Mutating a minibinder against NapF

The starting design is a 73-residue helical minibinder that rests its first and third helices on the bacterial ferredoxin-type protein NapF. Nothing here has been assayed: structures and binding effects alike are model predictions.

Target: MGQNTTAARPREGFSRRGFLTGRPAPAFRPLPPGISMETLSACTGCGDCVSACPQQILLVADGHVAVDFSLDECTFCGACATACPEPVFSDSPAMQHVAAISDACLARRGVTCMTCRDACPESAIRFAPRAGGPFLPVLDAGLCTGCGACIAPCPSNAIAARPREVAHA

Starting binder: DYILYKKFIQFLLEILQNGSKKDREKLEFYMIYKFKEIIDELKKLKNERKKRKLKIFLKQLIRIYDQFYIDNQ

The predicted pose of the binder on its target:
Amino acid sequence: MGQNTTAARPREGFSRRGFLTGRPAPAFRPLPPGISMETLSACTGCGDCVSACPQQILLVADGHVAVDFSLDECTFCGACATACPEPVFSDSPAMQHVAAISDACLARRGVTCMTCRDACPESAIRFAPRAGGPFLPVLDAGLCTGCGACIAPCPSNAIAARPREVAHA
Amino acid sequence: DYILYKKFIQFLLEILQNGSKKDREKLEFYMIYKFKEIIDELKKLKNERKKRKLKIFLKQLIRIYDQFYIDNQ
């Protein structure tokens, strides 16, 4: 028996469209800076970058490197690229993702919270006034480096890394 | 470690919304003790990244404490 899938995105947890087809969509896994989907295929899953990361945010998932921002942020130090023996990392240490703030955000639910603004080193998150409640977070994707600094401290787990095209849509 | 800070913040938010008056009063006193502990730790820390994280946690606590105070008026 199929689930009713015509409803708006539920608040409780799906920031992605994984429920519509009866097959789970692959989870988005953020990549370290300098990796693209094109270069990721060169990753052997050796774990040298995992050991090298001073923030200890890297892991190997499904044979390839990924970032877990629930642990800590990326400082763009380059240790992962230096440690990698394969042509996985480009010369440009840019992230392929931005932060995206879901409806689990406490401010959107009427509870005062500005943690993500306080955590952002690039001032990419502002809180905009509104009538009848706490100010709401507004993310400037052009300023966001994708460092993940806002993700771990979010009390309601409302912030995730999303591909830049998805985050901008 | 953000995992521990986050779990504590989530616990405080739960008590703010759903806790008994007695539980809220106990946590209000505990939060004052926690503020002192955090401020003392900030004075000792040399690592700027750890200081920044602890300041974020302190700001979260202050905002929750303000909600306890408002709700108890």

Helix 1 lies along the target loop from Ala152 to Asn157. Helix 3 reaches target Thr115 and Ala119 and offers positive side chains to the acidic Asp72, Glu73 and Asp118. Each mutant is compared with the template, the best design so far.

1. Q: Assume leucine in place of Ile3 and glutamate in place of Arg49. Is binding predicted to drop? A: No, it is predicted to stay level. Position 3 makes no lasting contact. Glu49 trades a salt bridge with target Glu73 for like-charge proximity to it and Asp72, so that bridge seems dispensable.

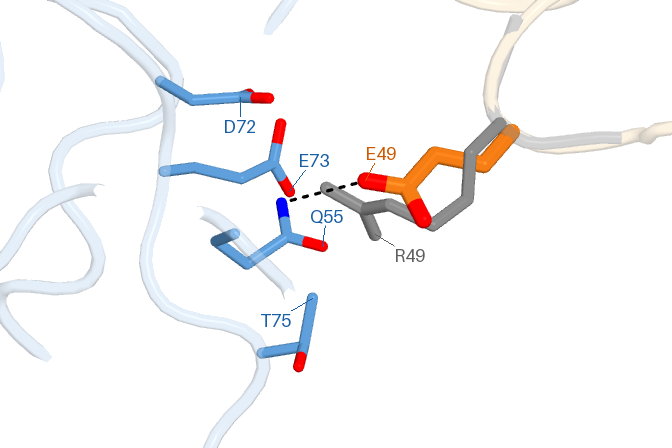
Glutamate in place of Arg49 near target Asp72 and Glu73, with the old side chain gray, the new orange and target residues blue. The close-ups each come from a single predicted structure, whose polar contacts are dashed; only those that persist from model to model count as bonds in the text.

2. Q: With serine in place of Asn47 and leucine in place of Ile64, is the mutant a stronger or weaker binder? A: Neither; predicted binding is equivalent. Both positions lack steady contacts, and binder Arg49 switches from target Glu73 to Asp72.

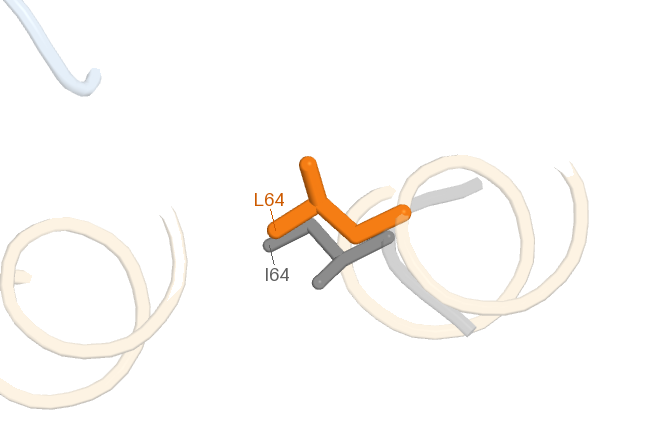
Leucine in place of Ile64, with no target residue close enough to draw.

3. Q: How do threonine in place of Gln10 and lysine in place of Ile56 alter recognition? A: Predicted recognition worsens sharply, leaving no reliable pose. Gln10 hydrogen-bonds to target Pro155's backbone, and Ile56 packs against target Asp118 and Ala119. Threonine may be too short, or lysine's charge awkward to bury.

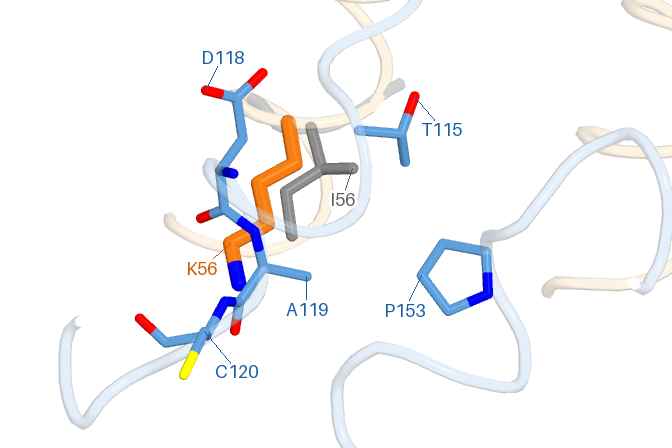
Lysine in place of Ile56, overlaid on the template's pose near target Asp118 and Ala119.

4. Q: Suppose asparagine in place of Leu13 and lysine in place of Arg63. Is binding predicted to fall? A: Yes, steeply, and the model cannot place the binder confidently. Leu13 grazes target Leu106 and Pro155, nonpolar surroundings that may disfavor asparagine. Lysine keeps the charge Arg63 offers target Asp118, but lacks its broad hydrogen-bonding tip.

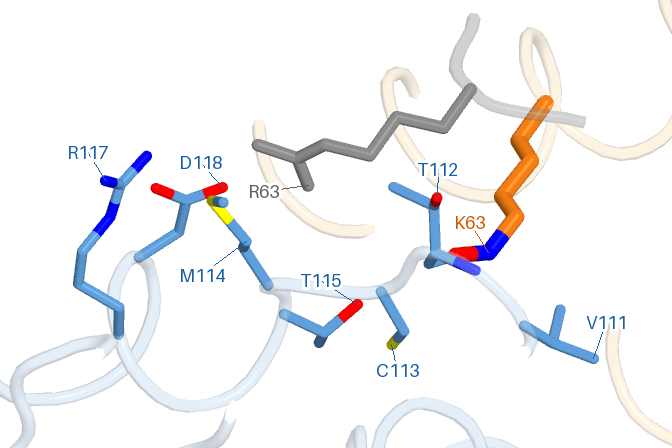
Lysine in place of Arg63, near target Arg117 and Asp118.

5. Q: Do valine in place of Leu13 and glutamate in place of Gln60 make a stronger binder or a weaker one? A: A stronger one, by prediction, which becomes the template. Val13 nestles against target Leu106 and Val111, suggesting a better hydrophobic fit. Position 60 leaves target Thr115 and Pro153 to pack against Cys113 and hydrogen-bond to Met114's backbone. Either mutation could be responsible.

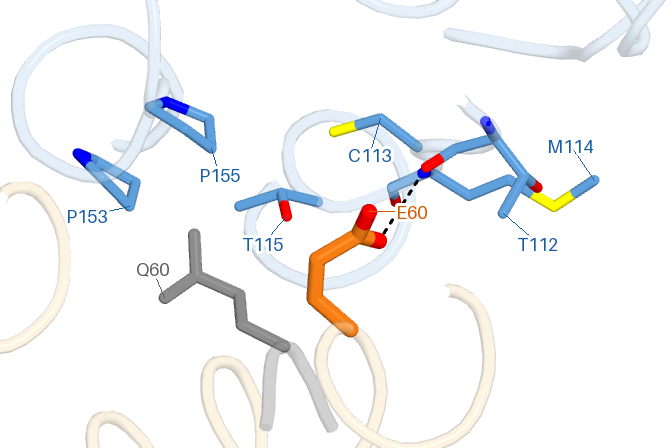
Glutamate in place of Gln60, near target Cys113, Met114 and Thr115.

6. Q: What do leucine in place of Val13 and phenylalanine in place of Asp66 do to recognition? A: It is predicted to worsen. Leu13 keeps target Leu106 but loses Val111, while binder Gln17 and Gln67 lose backbone hydrogen bonds to the target's Arg109–Thr112 loop. Position 66 has no steady contact, making leucine the likelier cause.

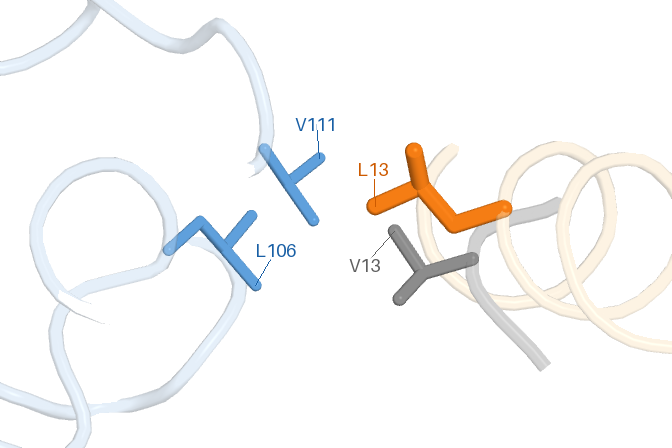
Leucine in place of Val13, beside target Leu106 and Val111.

7. Q: Assume valine in place of Ile38 and methionine in place of Ile64. Is binding predicted to drop? A: No, it is predicted to rise, and this mutant becomes the template. Position 38 stays off the target, and Met64 only brushes target Thr112. Binder Glu60 gains hydrogen bonds to target Thr115, but Gln17 and Gln67 lose backbone bonds, so the contacts leave the gain unexplained.

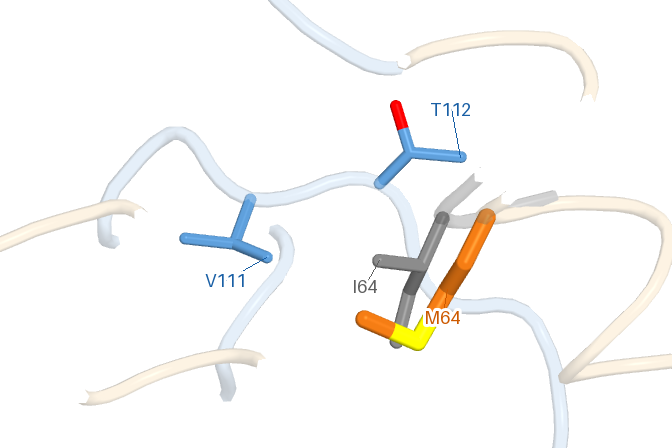
Methionine in place of Ile64, near target Val111 and Thr112.

8. Q: Is the mutant with glycine in place of Gln10 and lysine in place of Gln67 stronger or weaker? A: Weaker, the model predicts. Gly10 loses the hydrogen bond to target Pro155, and Lys67 only skims target Thr112, where glutamine packs and hydrogen-bonds. Both losses plausibly matter, and glycine can also destabilize a helix.

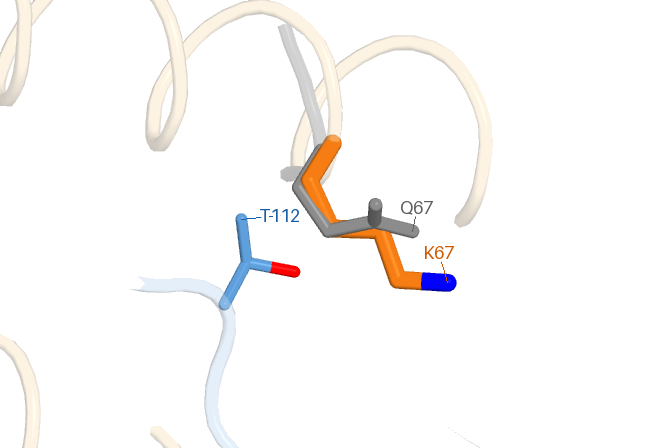
Lysine in place of Gln67, beside target Thr112.

9. Q: How is recognition affected by glutamate in place of Lys53 and alanine in place of Met64? A: Predicted recognition is far worse, with no dependable pose. Lys53 forms a salt bridge with target Asp72, which glutamate would probably repel. Losing Met64's bulk may contribute, though it hardly meets the target.

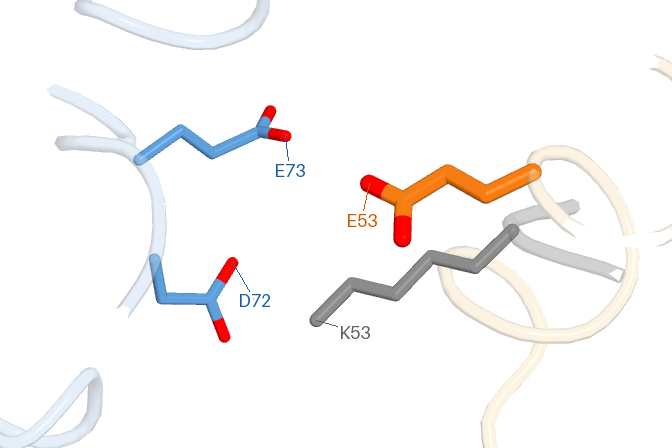
Glutamate in place of Lys53, overlaid on the template's pose near target Asp72 and Glu73.

10. Q: Suppose arginine in place of Lys6 and methionine in place of Arg63. Is binding predicted to drop? A: Yes, greatly. Arg6 keeps lysine's hydrogen bonds to target Ala152 and Asn157. Met63 still packs against target Thr112 and Met114 but cannot form the salt bridge with Asp118, the more likely source of harm.

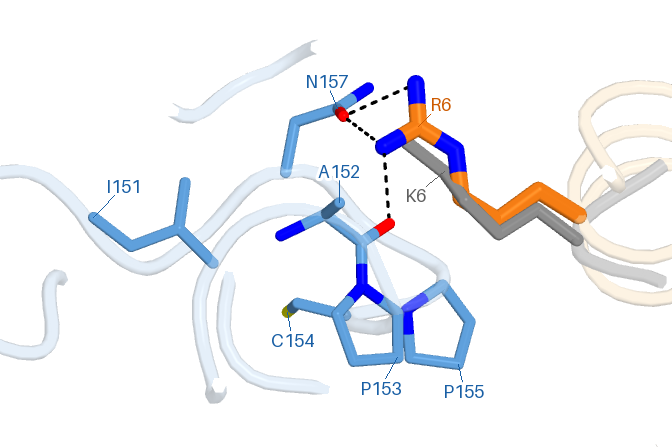
Arginine in place of Lys6, along target Ala152, Pro155 and Asn157.

11. Q: With glutamate in place of Tyr33 and valine in place of Tyr65, is the binder stronger or weaker? A: Neither; it is predicted to bind about equally. Neither position steadily touches the target, before or after.

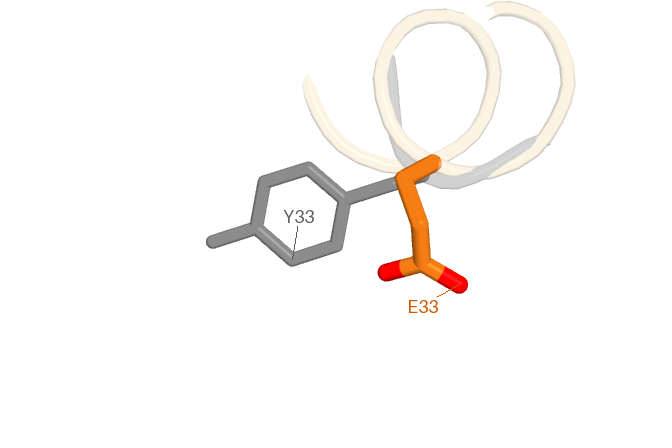
Glutamate in place of Tyr33, with no target residue within drawing range.

12. Q: How do asparagine in place of Gln10 and glutamine in place of Glu60 alter recognition? A: It is predicted to improve, making this the template. Asn10 keeps the hydrogen bond to target Pro155. Gln60 bonds to the backbone of target Thr112 and Met114 and removes a negative charge near Asp118, which may help. Binder Lys6, Gln17 and Gln67 also gain backbone hydrogen bonds.

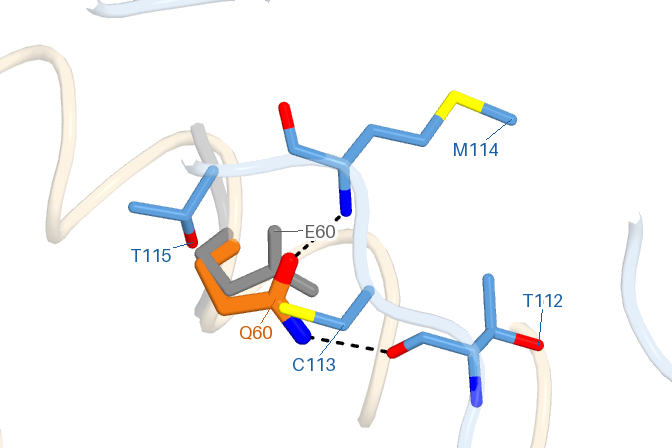
Glutamine in place of Glu60, near target Thr112, Cys113 and Met114.

13. Q: Assume phenylalanine in place of both Tyr2 and Lys6. Is binding predicted to fall? A: Yes. Position 2 lets go of target Ala152 and Pro153. Phe6 packs against target Thr115 and Pro153 but forfeits lysine's hydrogen bonds to Ala152, Cys154 and Asn157, and binder Asn10 loses its own. This loop apparently favors polar partners.

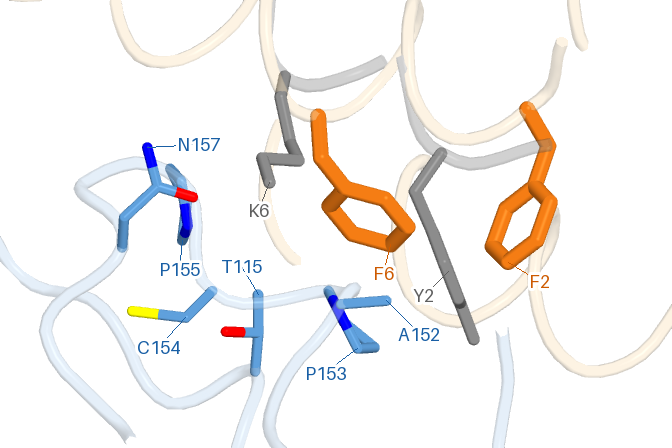
Phenylalanine in place of Tyr2 and Lys6, near target Ala152, Pro153 and Asn157.

14. Q: Do glutamate in place of Lys55 and leucine in place of Ile62 strengthen or weaken the binder? A: Neither, by prediction. Both positions lack lasting target contacts, which probably explains why even a charge reversal is tolerated.

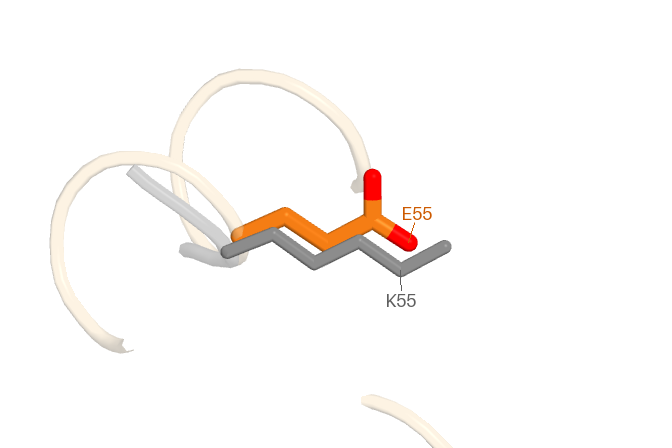
Glutamate in place of the binder's Lys55, with no target residue near enough to show.

15. Q: What happens to recognition with leucine in place of Arg63 and tryptophan in place of Gln67? A: It is predicted to worsen greatly. Leu63 packs but loses the salt bridge with target Asp118. Trp67 rests on target Thr112 without glutamine's hydrogen bonds to it and Gly110. Hydrophobic bulk seems a poor substitute for these polar links.

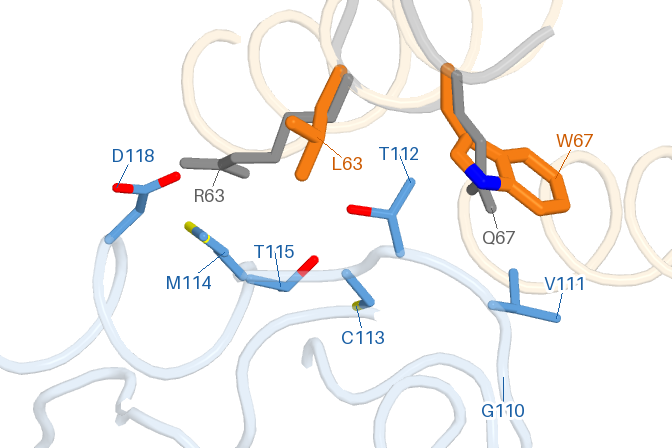
Leucine in place of Arg63 and tryptophan in place of Gln67, near target Gly110, Thr112 and Asp118.

16. Q: Suppose methionine in place of Gln17 and asparagine in place of Gln67. Is binding predicted to drop? A: No, it is predicted to hold level. Met17 packs against target Arg109 instead of hydrogen-bonding to its backbone. Asn67 loses target Gly110 and Val111 but still bonds to Thr112's backbone, which may suffice.

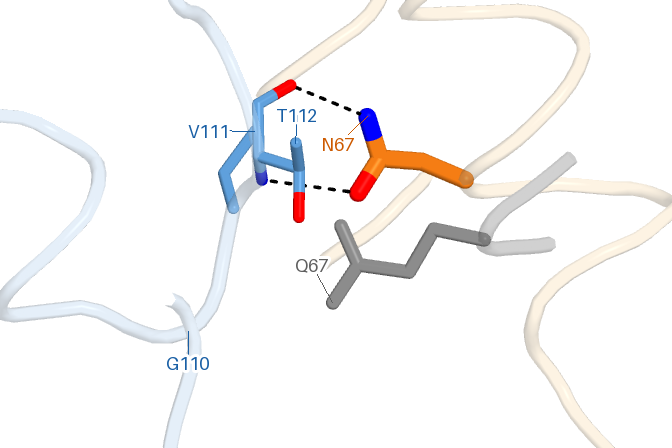
Asparagine in place of Gln67, near target Gly110, Val111 and Thr112.

17. Q: Is the mutant with alanine in place of Lys53 and serine in place of Arg63 stronger or weaker? A: Weaker, as modelled. These short, neutral side chains give up the salt bridges to target Asp72 and Asp118, and binder Gln60 loses its bond to target Met114. The mutations' separate shares are unknown.

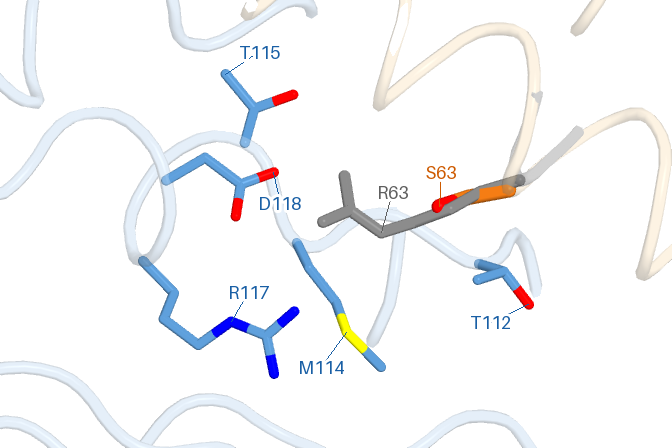
Serine in place of Arg63, near target Thr112, Met114 and Asp118.

18. Q: How do methionine in place of Ile9 and histidine in place of Lys53 alter recognition? A: Predicted recognition worsens. Met9 still packs against target Pro155, though binder Lys6 and Asn10 lose some hold on that loop. Mostly neutral histidine offers target Asp72 a hydrogen bond instead of a salt bridge, probably a weaker link.

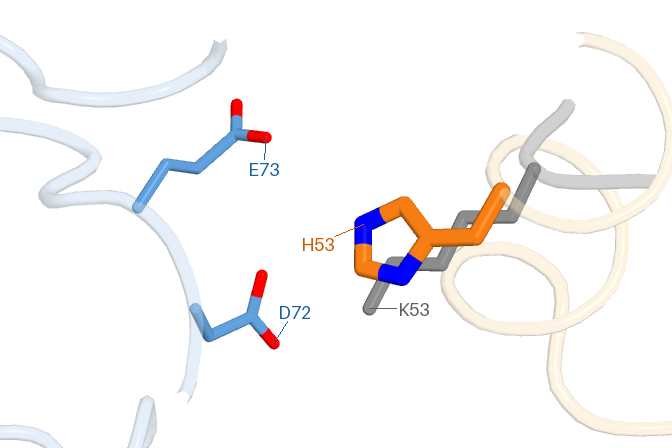
Histidine in place of Lys53, near target Asp72 and Glu73.

The best design is mutant 12, predicted to bind far better than the start, with a confidently modelled interface. It carries Asn10, Val13, Val38 and Met64, with Gln60 restored.

Final binder: DYILYKKFINFLVEILQNGSKKDREKLEFYMIYKFKEVIDELKKLKNERKKRKLKIFLKQLIRMYDQFYIDNQ

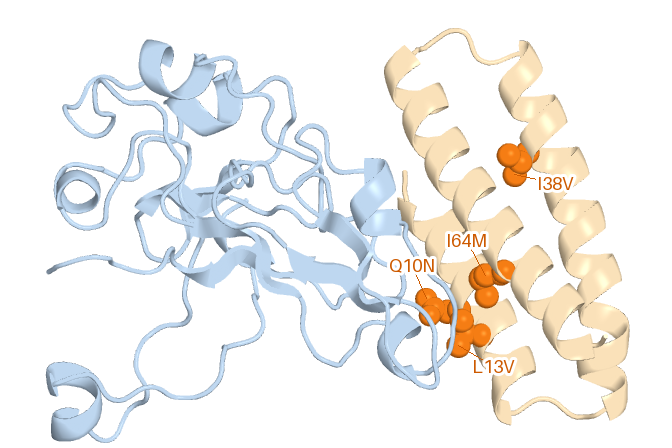
The final complex, target pale blue and binder pale orange, with side chains that differ from the start as orange spheres.

Mutations came in pairs, so individual preferences are inferences. On helix 1, the predictions favor Tyr2, Lys6 and an amide at position 10 against the target's Ala152–Asn157 loop, with compact, hydrophobic Val13 against target Leu106 and Val111. On helix 3, they favor Lys53 for target Asp72, Arg63 for target Asp118, nonpolar Ile56 against target Ala119, and neutral amides at 60 and 67 for the backbone around target Thr112. They disfavor removing or reversing the charge at 53, replacing Arg63 even with lysine, and trading the hydrogen bonds at 6 or 67 for aromatic bulk.